A tryptophan on one of the target's helices is the landmark of this site on L-arabinitol 4-dehydrogenase from leotiomyceta, against which a 71-residue minibinder is modelled.

Target sequence: MKFAADPPSTHGTLSRYFKIPEDFAYRIPDSINLIEAVLVEPLSVAVHGVRLADVRPGHRVIVQGAGAVGYLTAATAWAYGAKQVVITDINANKLEFAGKGLNCQTFKPQSSSTPEQDAARLKQETGLVDGADVVLECTGVESSAQLGIYTLRRGGVFVQIGLGKAMQTLPLHAMCEREMVFKTSFRYGPGDFEIALGLLESGKVSVSSLVSSVTPFNKAPEAWKKTMNGEGIKNLIQGVQD

Starting binder: MKKKKVLVIDPDGNGVLLNAPEDESIEEIKKVAKEVMEAFFKYAEEGDESVLDKVKKIRKKFELLISLSNN

Modelled complex:
């Protein structure tokens, strides 16, 4: 929830040294319709994470979170040639939607299980005997990150994409035993929008199914409430009609 | 008149897509997108219905679509 507020708190004299958040405008090719165009930003976040993970053909990939970013991250992993994609979420409806839409395996953590216990079940149920090559964490939830780390193979890559609490506890002993690579991701960077547009234009990624509602501007309070409550995957607002 | 699709993303990750006249400057398009987002939150959070007329005027020149950041 506080993700949108974090960048303003980091501004200062260092802004000239680091790329600062600011409005930017990007021209959308005519081949991309309006609905696709508004989803280019979350798709760019997904592309950034997949690139940082260096997802390659034949990789077995776990994506944690079945919201917009997680869904698009799983779709992007498929487009990069992953041979297996497993998506996780605690929300059964989002999980079922993603599994059907992306033809990927799903896994729902149990509230009664530890992250390590859930990871063992995930690996057994999905055939990840030696663990996953890549984990892409899109939720920012501490227990989800712990679960993802326990699912990695030796030498596997974990990318933290979702932001959550500023300080989180991670199973360092398990991380060391795996000699894993831990990377962090923030939004997007050079080239990500272009790749995202290419994925849409080629049809390798489809985003229209992610739109849960389109609400007139004069009903903005309803749309904002849905967004704040996490209802649906993507809720769009259109201009007010006379 | 020939139009162009321009996506403007604010610092919070909210997206405003404007279908604007081809000759409209990017600077003006960014200004309009900012006005749209400000109107959205004034209406959505504060109940300020006076912004609805502003959005209707913008809609006459620009087809628009908003995508909210939900973290």
């Amino acid at each position: 929830m506080k993700f949108a507020a974090d960048p303003p708190s980091t501004h200062g004299t260092l802004s000239r040294y680091f790329k600062i958040p600011e409005d930017f405008a990007y021209r959308i090719p005519d081949s991309i319709n309006l609905i696709e165009a508004v989803l280019v930003e979350p798709l760019s976040v997904a592309v950034h994470g997949v690139r940082l993970a260096d997802v390659r053909p034949g990789h077995r990939v776990i994506v944690q979170g079945a919201g917009a970013v997680g869904y698009l991250t799983a779709a992007t992993a498929w487009a990069y040639g992953a041979k297996q994609v497993v998506i996780t979420d605690i929300n059964a409806n989002k999980l079922e939607f993603a599994g059907k839409g992306l033809n990927c395996q799903t896994f729902k953590p149990q509230s009664s299980s530890t992250p390590e216990q859930d990871a063992a079940r995930l690996k057994q149920e999905t055939g990840l005997v030696d663990g996953a090559d890549v984990v892409l964490e899109c939720t920012g939830v501490e227990s989800s990150a712990q679960l993802g780390i326990y699912t990695l193979r030796r030498g596997g890559v974990f990318v933290q994409i979702g932001l959550g609490k500023a300080m989180q506890t991670l199973p360092l002993h398990a991380m060391c035993e795996r000699e894993m690579v831990f990377k962090t991701s923030f939004r997007y960077g050079p080239g990500d929008f272009e790749i995202a547009l290419g994925l849409l234009e080629s049809g390798k990624v489809s985003v229209s199914s992610l739109v849960s509602s389109v609400t007139p501007f004069n009903k903005a309070p309803e749309a904002w409430k849905k967004t704040m409550n996490g209802e649906g995957i993507k809720n769009l607002i259109q201009g007010v009609q006379d | 008149m020939k139009k162009k699709k321009v996506l403007v993303i604010d610092p919070d990750g909210n997206g405003v897509l404007l279908n604007a006249p081809e000759d409209e400057s990017i600077e003006e398009i960014k200004k309009v997108a900012k006005e749209v987002m400000e109107a959205f939150f004034k209406y959505a959070e504060e109940g300020d219905e006076s912004v609805l007329d502003k959005v209707k005027k913008i809609r006459k020149k620009f087809e628009l679509l908003i995508s909210l950041s939900n973290n």

All structures and outcomes here are computed, with effects on binding inferred from how predicted complexes score and nothing measured.

The tryptophan is target W224, which forms a nonpolar surface with F217, A220, P221 and I237, covered by the binder's first helix. The binder's first strand pairs with the target backbone from F24 to I28, and its third strand pairs with target I237. Each variant is compared with the reference, the best design so far, which is initially the starting binder.

L68W, in the loop after the binder's third strand, comes out level in the prediction. The leucine touches target W224, T227 and I237, and its backbone hydrogen bonds to K234. Tryptophan also reaches target A223, N235 and L236 and hydrogen bonds to T227, but the K234 bond disappears, as do the contacts of binder K30 with target D23. The gains may simply offset the losses, and leucine stays.

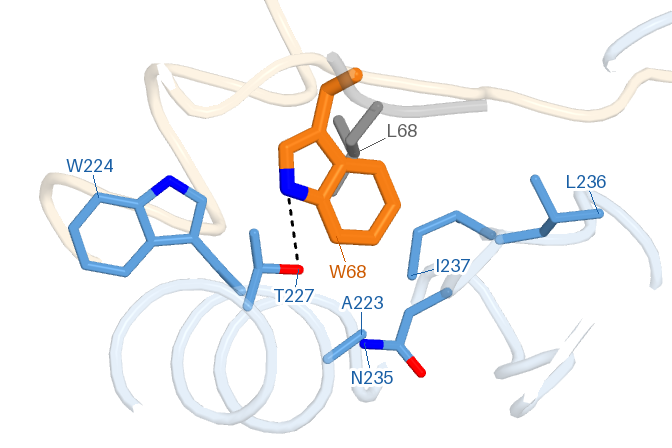
L68W is shown with the old side chain in gray, the new one in orange, and target A223, W224, T227, N235, L236 and I237 in blue. In every panel, a dashed line is a polar contact in that particular model; some don't hold up in repeat predictions, and the text doesn't count them.

With A44N, in the first helix, the modelled interface is essentially unchanged in quality. Alanine lies against target A220 and W224, whereas asparagine meets P221 and W224. Next door, binder Y43 loses touch with target A220 and P221. The larger, polar side chain rearranges the packing without evident benefit and is not kept.

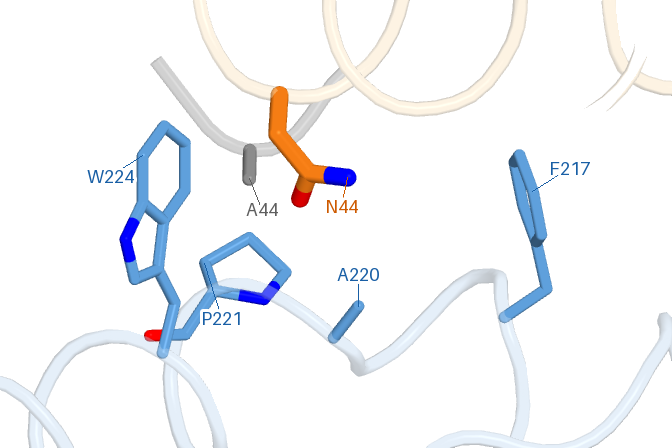
A44N is shown with target F217, A220, P221 and W224.

K4S, in the first strand, is computed to be neutral. Lysine rests against target R27, placing like charges close together, and serine substitutes a hydrogen bond to that arginine. This seems a better chemical match, but binder K5 loses its contacts with target D30, which may cancel any advantage. The reference keeps its lysine.

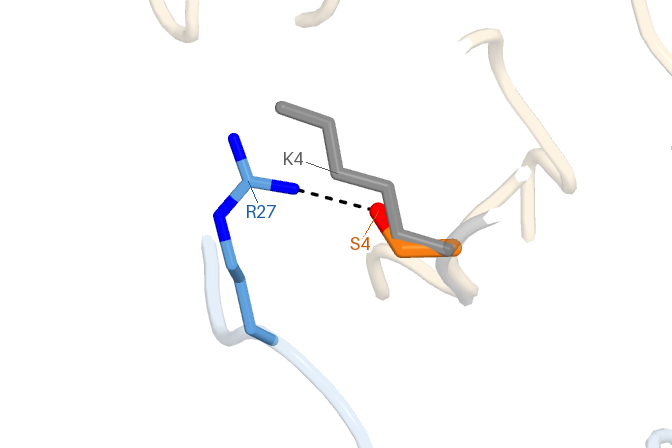
K4S is shown beside target R27.

L52V, in the second helix, roughly ties with the reference by the score. Leucine touches target F217 and N218, while the shorter valine reaches only F217. The N218 contact therefore appears to contribute little at this position. The replacement is set aside.

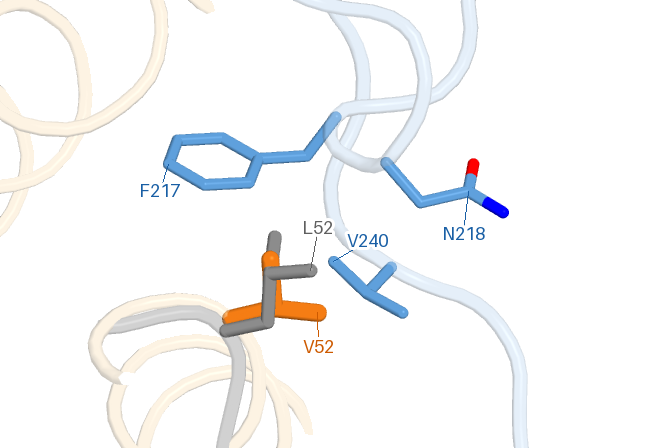
L52V is shown with target F217, N218 and V240.

L68R comes out behind in the prediction. Arginine still meets target W224 but gives up T227, I237 and the backbone hydrogen bond to K234. The adjoining strand suffers too: binder I66 stops packing against target I237, and binder S67 loses its own bond to target K234. A charged side chain probably fits poorly on this largely nonpolar patch beside a lysine, and leucine is retained.

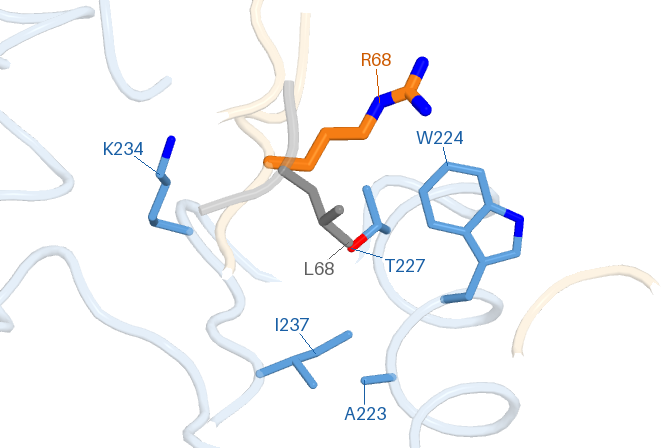
L68R is shown with target A223, W224, T227, K234 and I237.

With A44V, the modelled interface improves. Valine keeps the alanine's contacts with target A220 and W224 and adds P221. Asparagine also reached P221, but at the expense of A220 and some of the packing of binder Y43. The comparison suggests that a compact, branched, nonpolar side chain fills this space without disturbing its neighbor. Binder V6 and V8 lose contact with target A25, apparently at little cost. This variant becomes the reference.

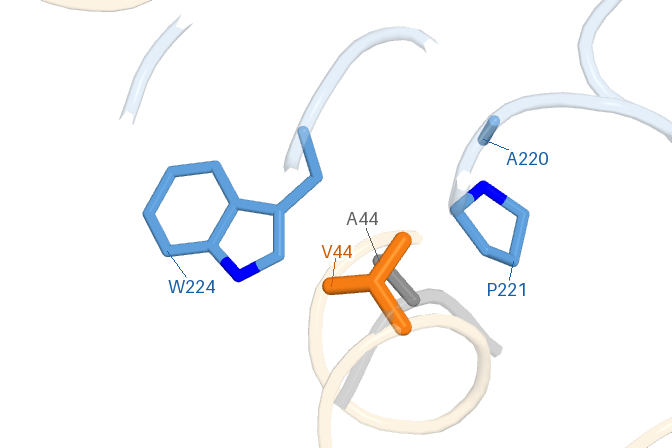
A44V is shown with target A220, P221 and W224.

D10S, at the end of the first strand, makes no appreciable difference to the prediction. Aspartate only grazes target D23 and R187. With serine, the backbone at this position hydrogen bonds to R187, while small contacts come and go elsewhere, including the loss of that between binder F40 and target I237. The replacement is not carried forward.

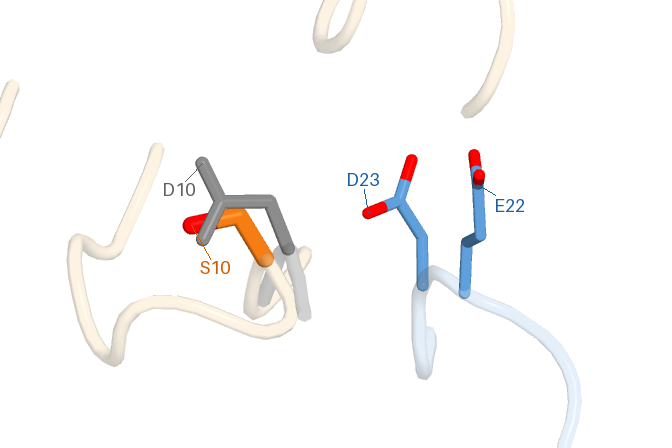
D10S is shown near target E22 and D23.

L7F, in the middle of the same strand, is inferior by the score. Both residues pair with the backbone of target Y26 and touch I28, and the ring additionally reaches V38, E41 and F193. However, binder V8 and K30 no longer pack against target D23, nor binder F40 against target I237. Accommodating the ring may shift the binder, so a residue can gain contacts while the whole interface loses out. Leucine remains.

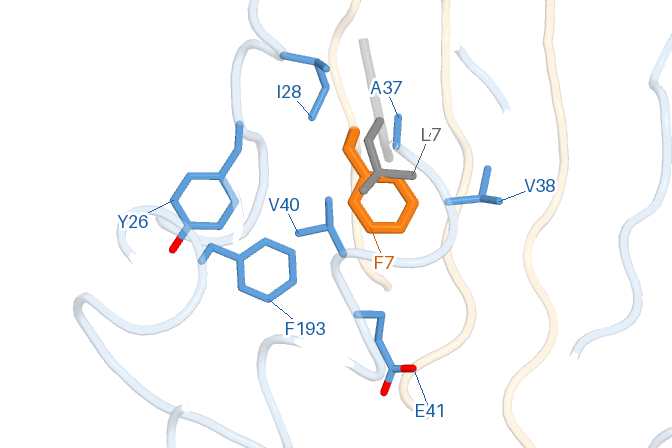
L7F is shown among target Y26, I28, A37, V38, V40, E41 and F193.

D10K finishes about even with the reference. Reversing the charge turns a marginal approach to target D23 into direct packing and a salt bridge. Meanwhile binder K30 stops packing against that aspartate, and binder I9 loses target F193. Salt bridges often yield little once the cost of displacing water is paid, and the similar results for aspartate, serine and lysine suggest a tolerant position. Aspartate stays.

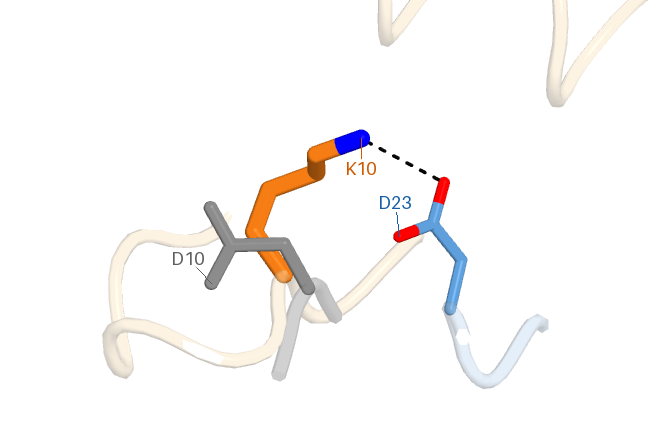
D10K is shown beside target D23.

E22L, in the loop before the binder's first helix, is computed to be neither favorable nor unfavorable. Glutamate forms a salt bridge with target R27, which leucine hardly reaches. Removing this charge pair has no clear predicted cost, so it is probably not a mainstay of the interface. The reference is unchanged.

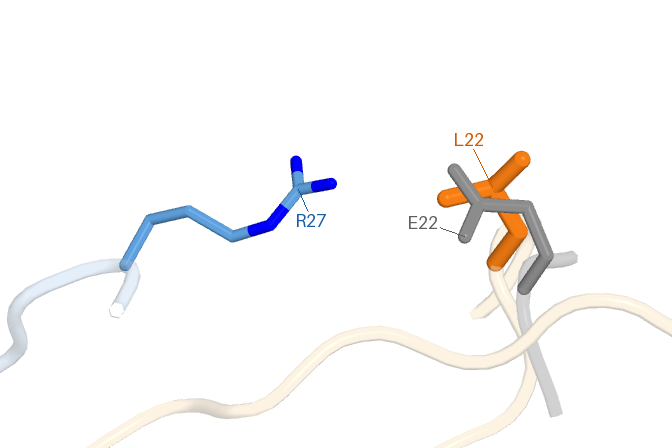
E22L is shown beside target R27.

G15S, in the second strand, comes out far ahead in the prediction. Glycine has no consistent contact with the target, and serine only brushes target V38 and E41. Elsewhere, binder L68 loses contact with target I237. These contacts do not explain so large a gain. One possibility is that serine steadies the strand, since glycine is unusually flexible and generally a poor strand former. G15S joins A44V in the new reference.

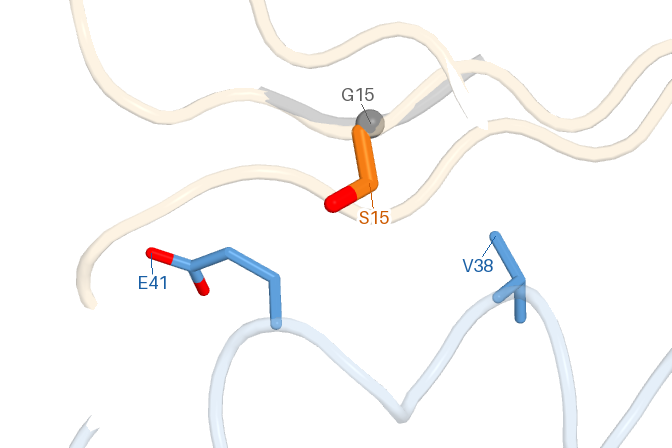
G15S is shown with target V38 and E41.

With F40D, in the first helix, the modelled interface deteriorates sharply. Phenylalanine spans target F217, A220, W224 and I237, and aspartate retains only F217. The likely penalty comes both from removing a ring central to the nonpolar surface and from placing a charge where it is poorly solvated. A new salt bridge between binder K34 and target D23 does not compensate, and phenylalanine is kept.

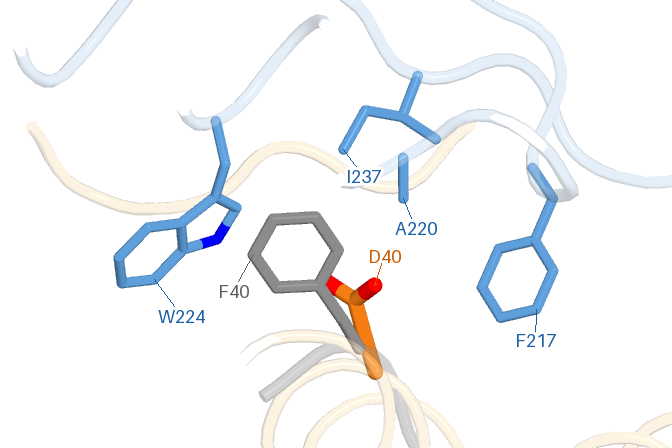
F40D is shown with target F217, A220, W224 and I237.

N71S, at the binder's C terminus, is on a par with the reference by the score. Asparagine makes only glancing contact with target A68, I233 and K234, and serine has no persistent partner. The chain end seems to contribute little either way, and the replacement is dropped.

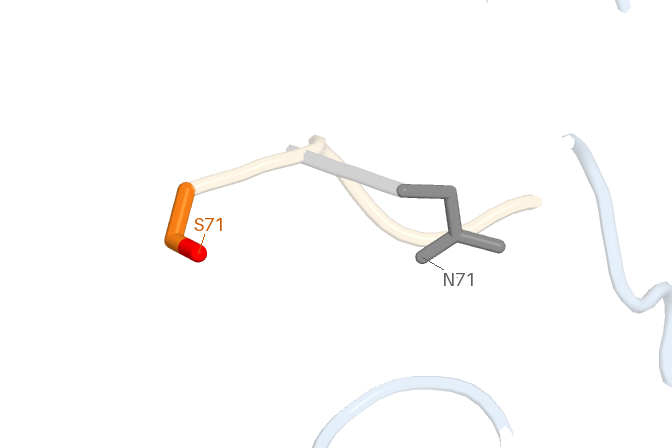
N71S is shown with the old binder laid onto the new pose and no target residue near enough to be drawn.

L68S is computed to be strongly unfavorable. In the current reference, leucine lies against target W224 and its backbone hydrogen bonds to K234. Serine still touches W224 but loses that bond. Tryptophan lost the same bond without penalty in an earlier reference, so the bond alone is an unlikely explanation. Taken together, the variants suggest that this position needs nonpolar bulk, which leucine and tryptophan supply better than charged arginine or small serine. Leucine again stays.

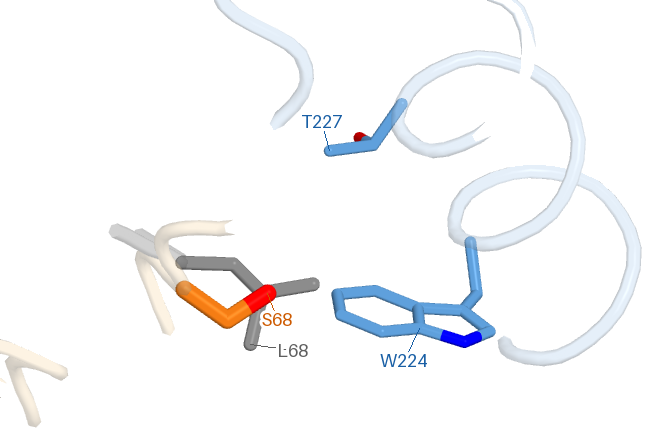
L68S is shown with target W224 and T227.

E63L, at the start of the third strand, falls far behind in the prediction. Glutamate is only just in reach of target L34, while leucine settles against G239 instead. Binder K5 and N19 both lose target L34, and K5 also loses its hydrogen bond to the backbone of target D30. The damage may therefore come from loosening this neighboring part of the interface, as the glutamate's own contact is slight. The variant is discarded.

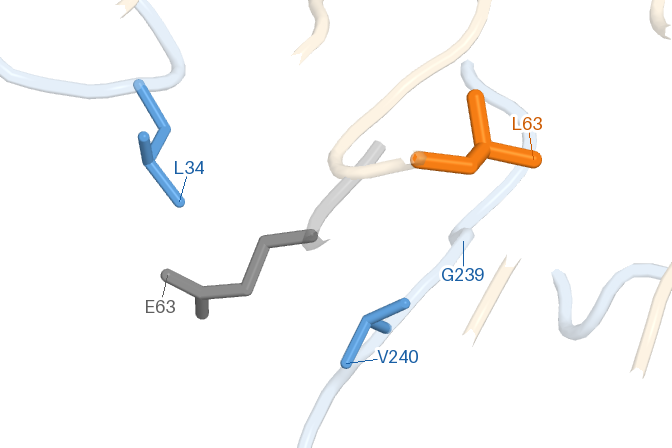
E63L is shown with target L34, G239 and V240.

R59T, in the second helix, is superior by the score. Arginine lies along target G239, V240 and Q241. Threonine keeps the G239 contact and hydrogen bonds to the backbone of V240, and binder V55 now also meets target V240. A short side chain with a hydroxyl plausibly lets this terminal loop of the target sit more snugly against the helix. The replacement is carried forward.

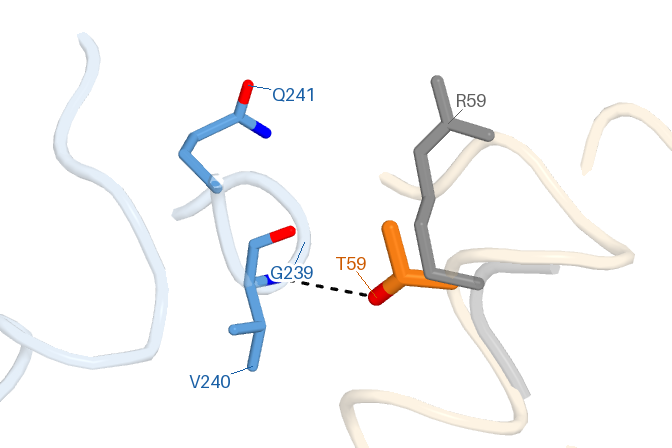
R59T is shown with target G239, V240 and Q241.

The best design overall is G15S/A44V/R59T, which comes out far ahead of the starting binder and has a confidently predicted interface.

Final binder: MKKKKVLVIDPDGNSVLLNAPEDESIEEIKKVAKEVMEAFFKYVEEGDESVLDKVKKITKKFELLISLSNN

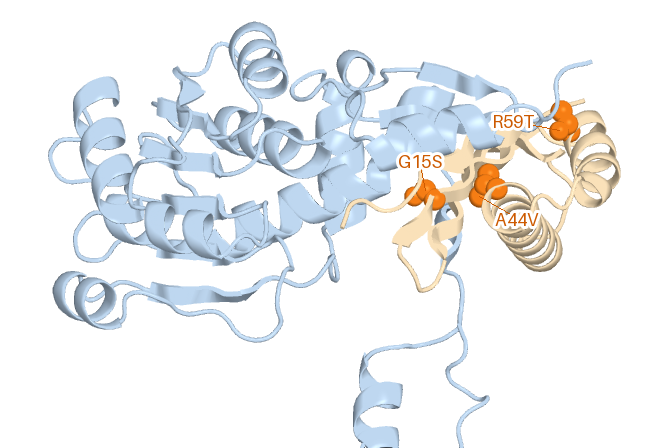
The final complex is shown with the target in pale blue, the binder in pale orange, and the side chains of G15S/A44V/R59T as orange spheres.

For this target, the predictions favor a binder that covers the surface around target W224 and F217 with nonpolar side chains. On the binder, that means a large hydrophobic residue such as phenylalanine at 40, a compact valine at 44, and leucine or tryptophan at 68. The modelled interface also rests on backbone pairing, of binder K5, L7 and I9 with target I28, Y26 and F24, and of binder I66 with target I237. Binder L17 and L65 cover target L34 and V38, although no variant tests them. Serine is favored over glycine at binder position 15, for reasons the contacts leave open, and threonine over arginine at 59, where it can hydrogen bond to the target backbone.

The replacements tried at binder positions 4, 10, 22, 52 and 71 have little effect on predicted binding, even when they make or break a salt bridge. What the predictions disfavor in the binder is aspartate at 40, arginine or serine at 68, a bulky phenylalanine in place of L7, and leucine in place of E63.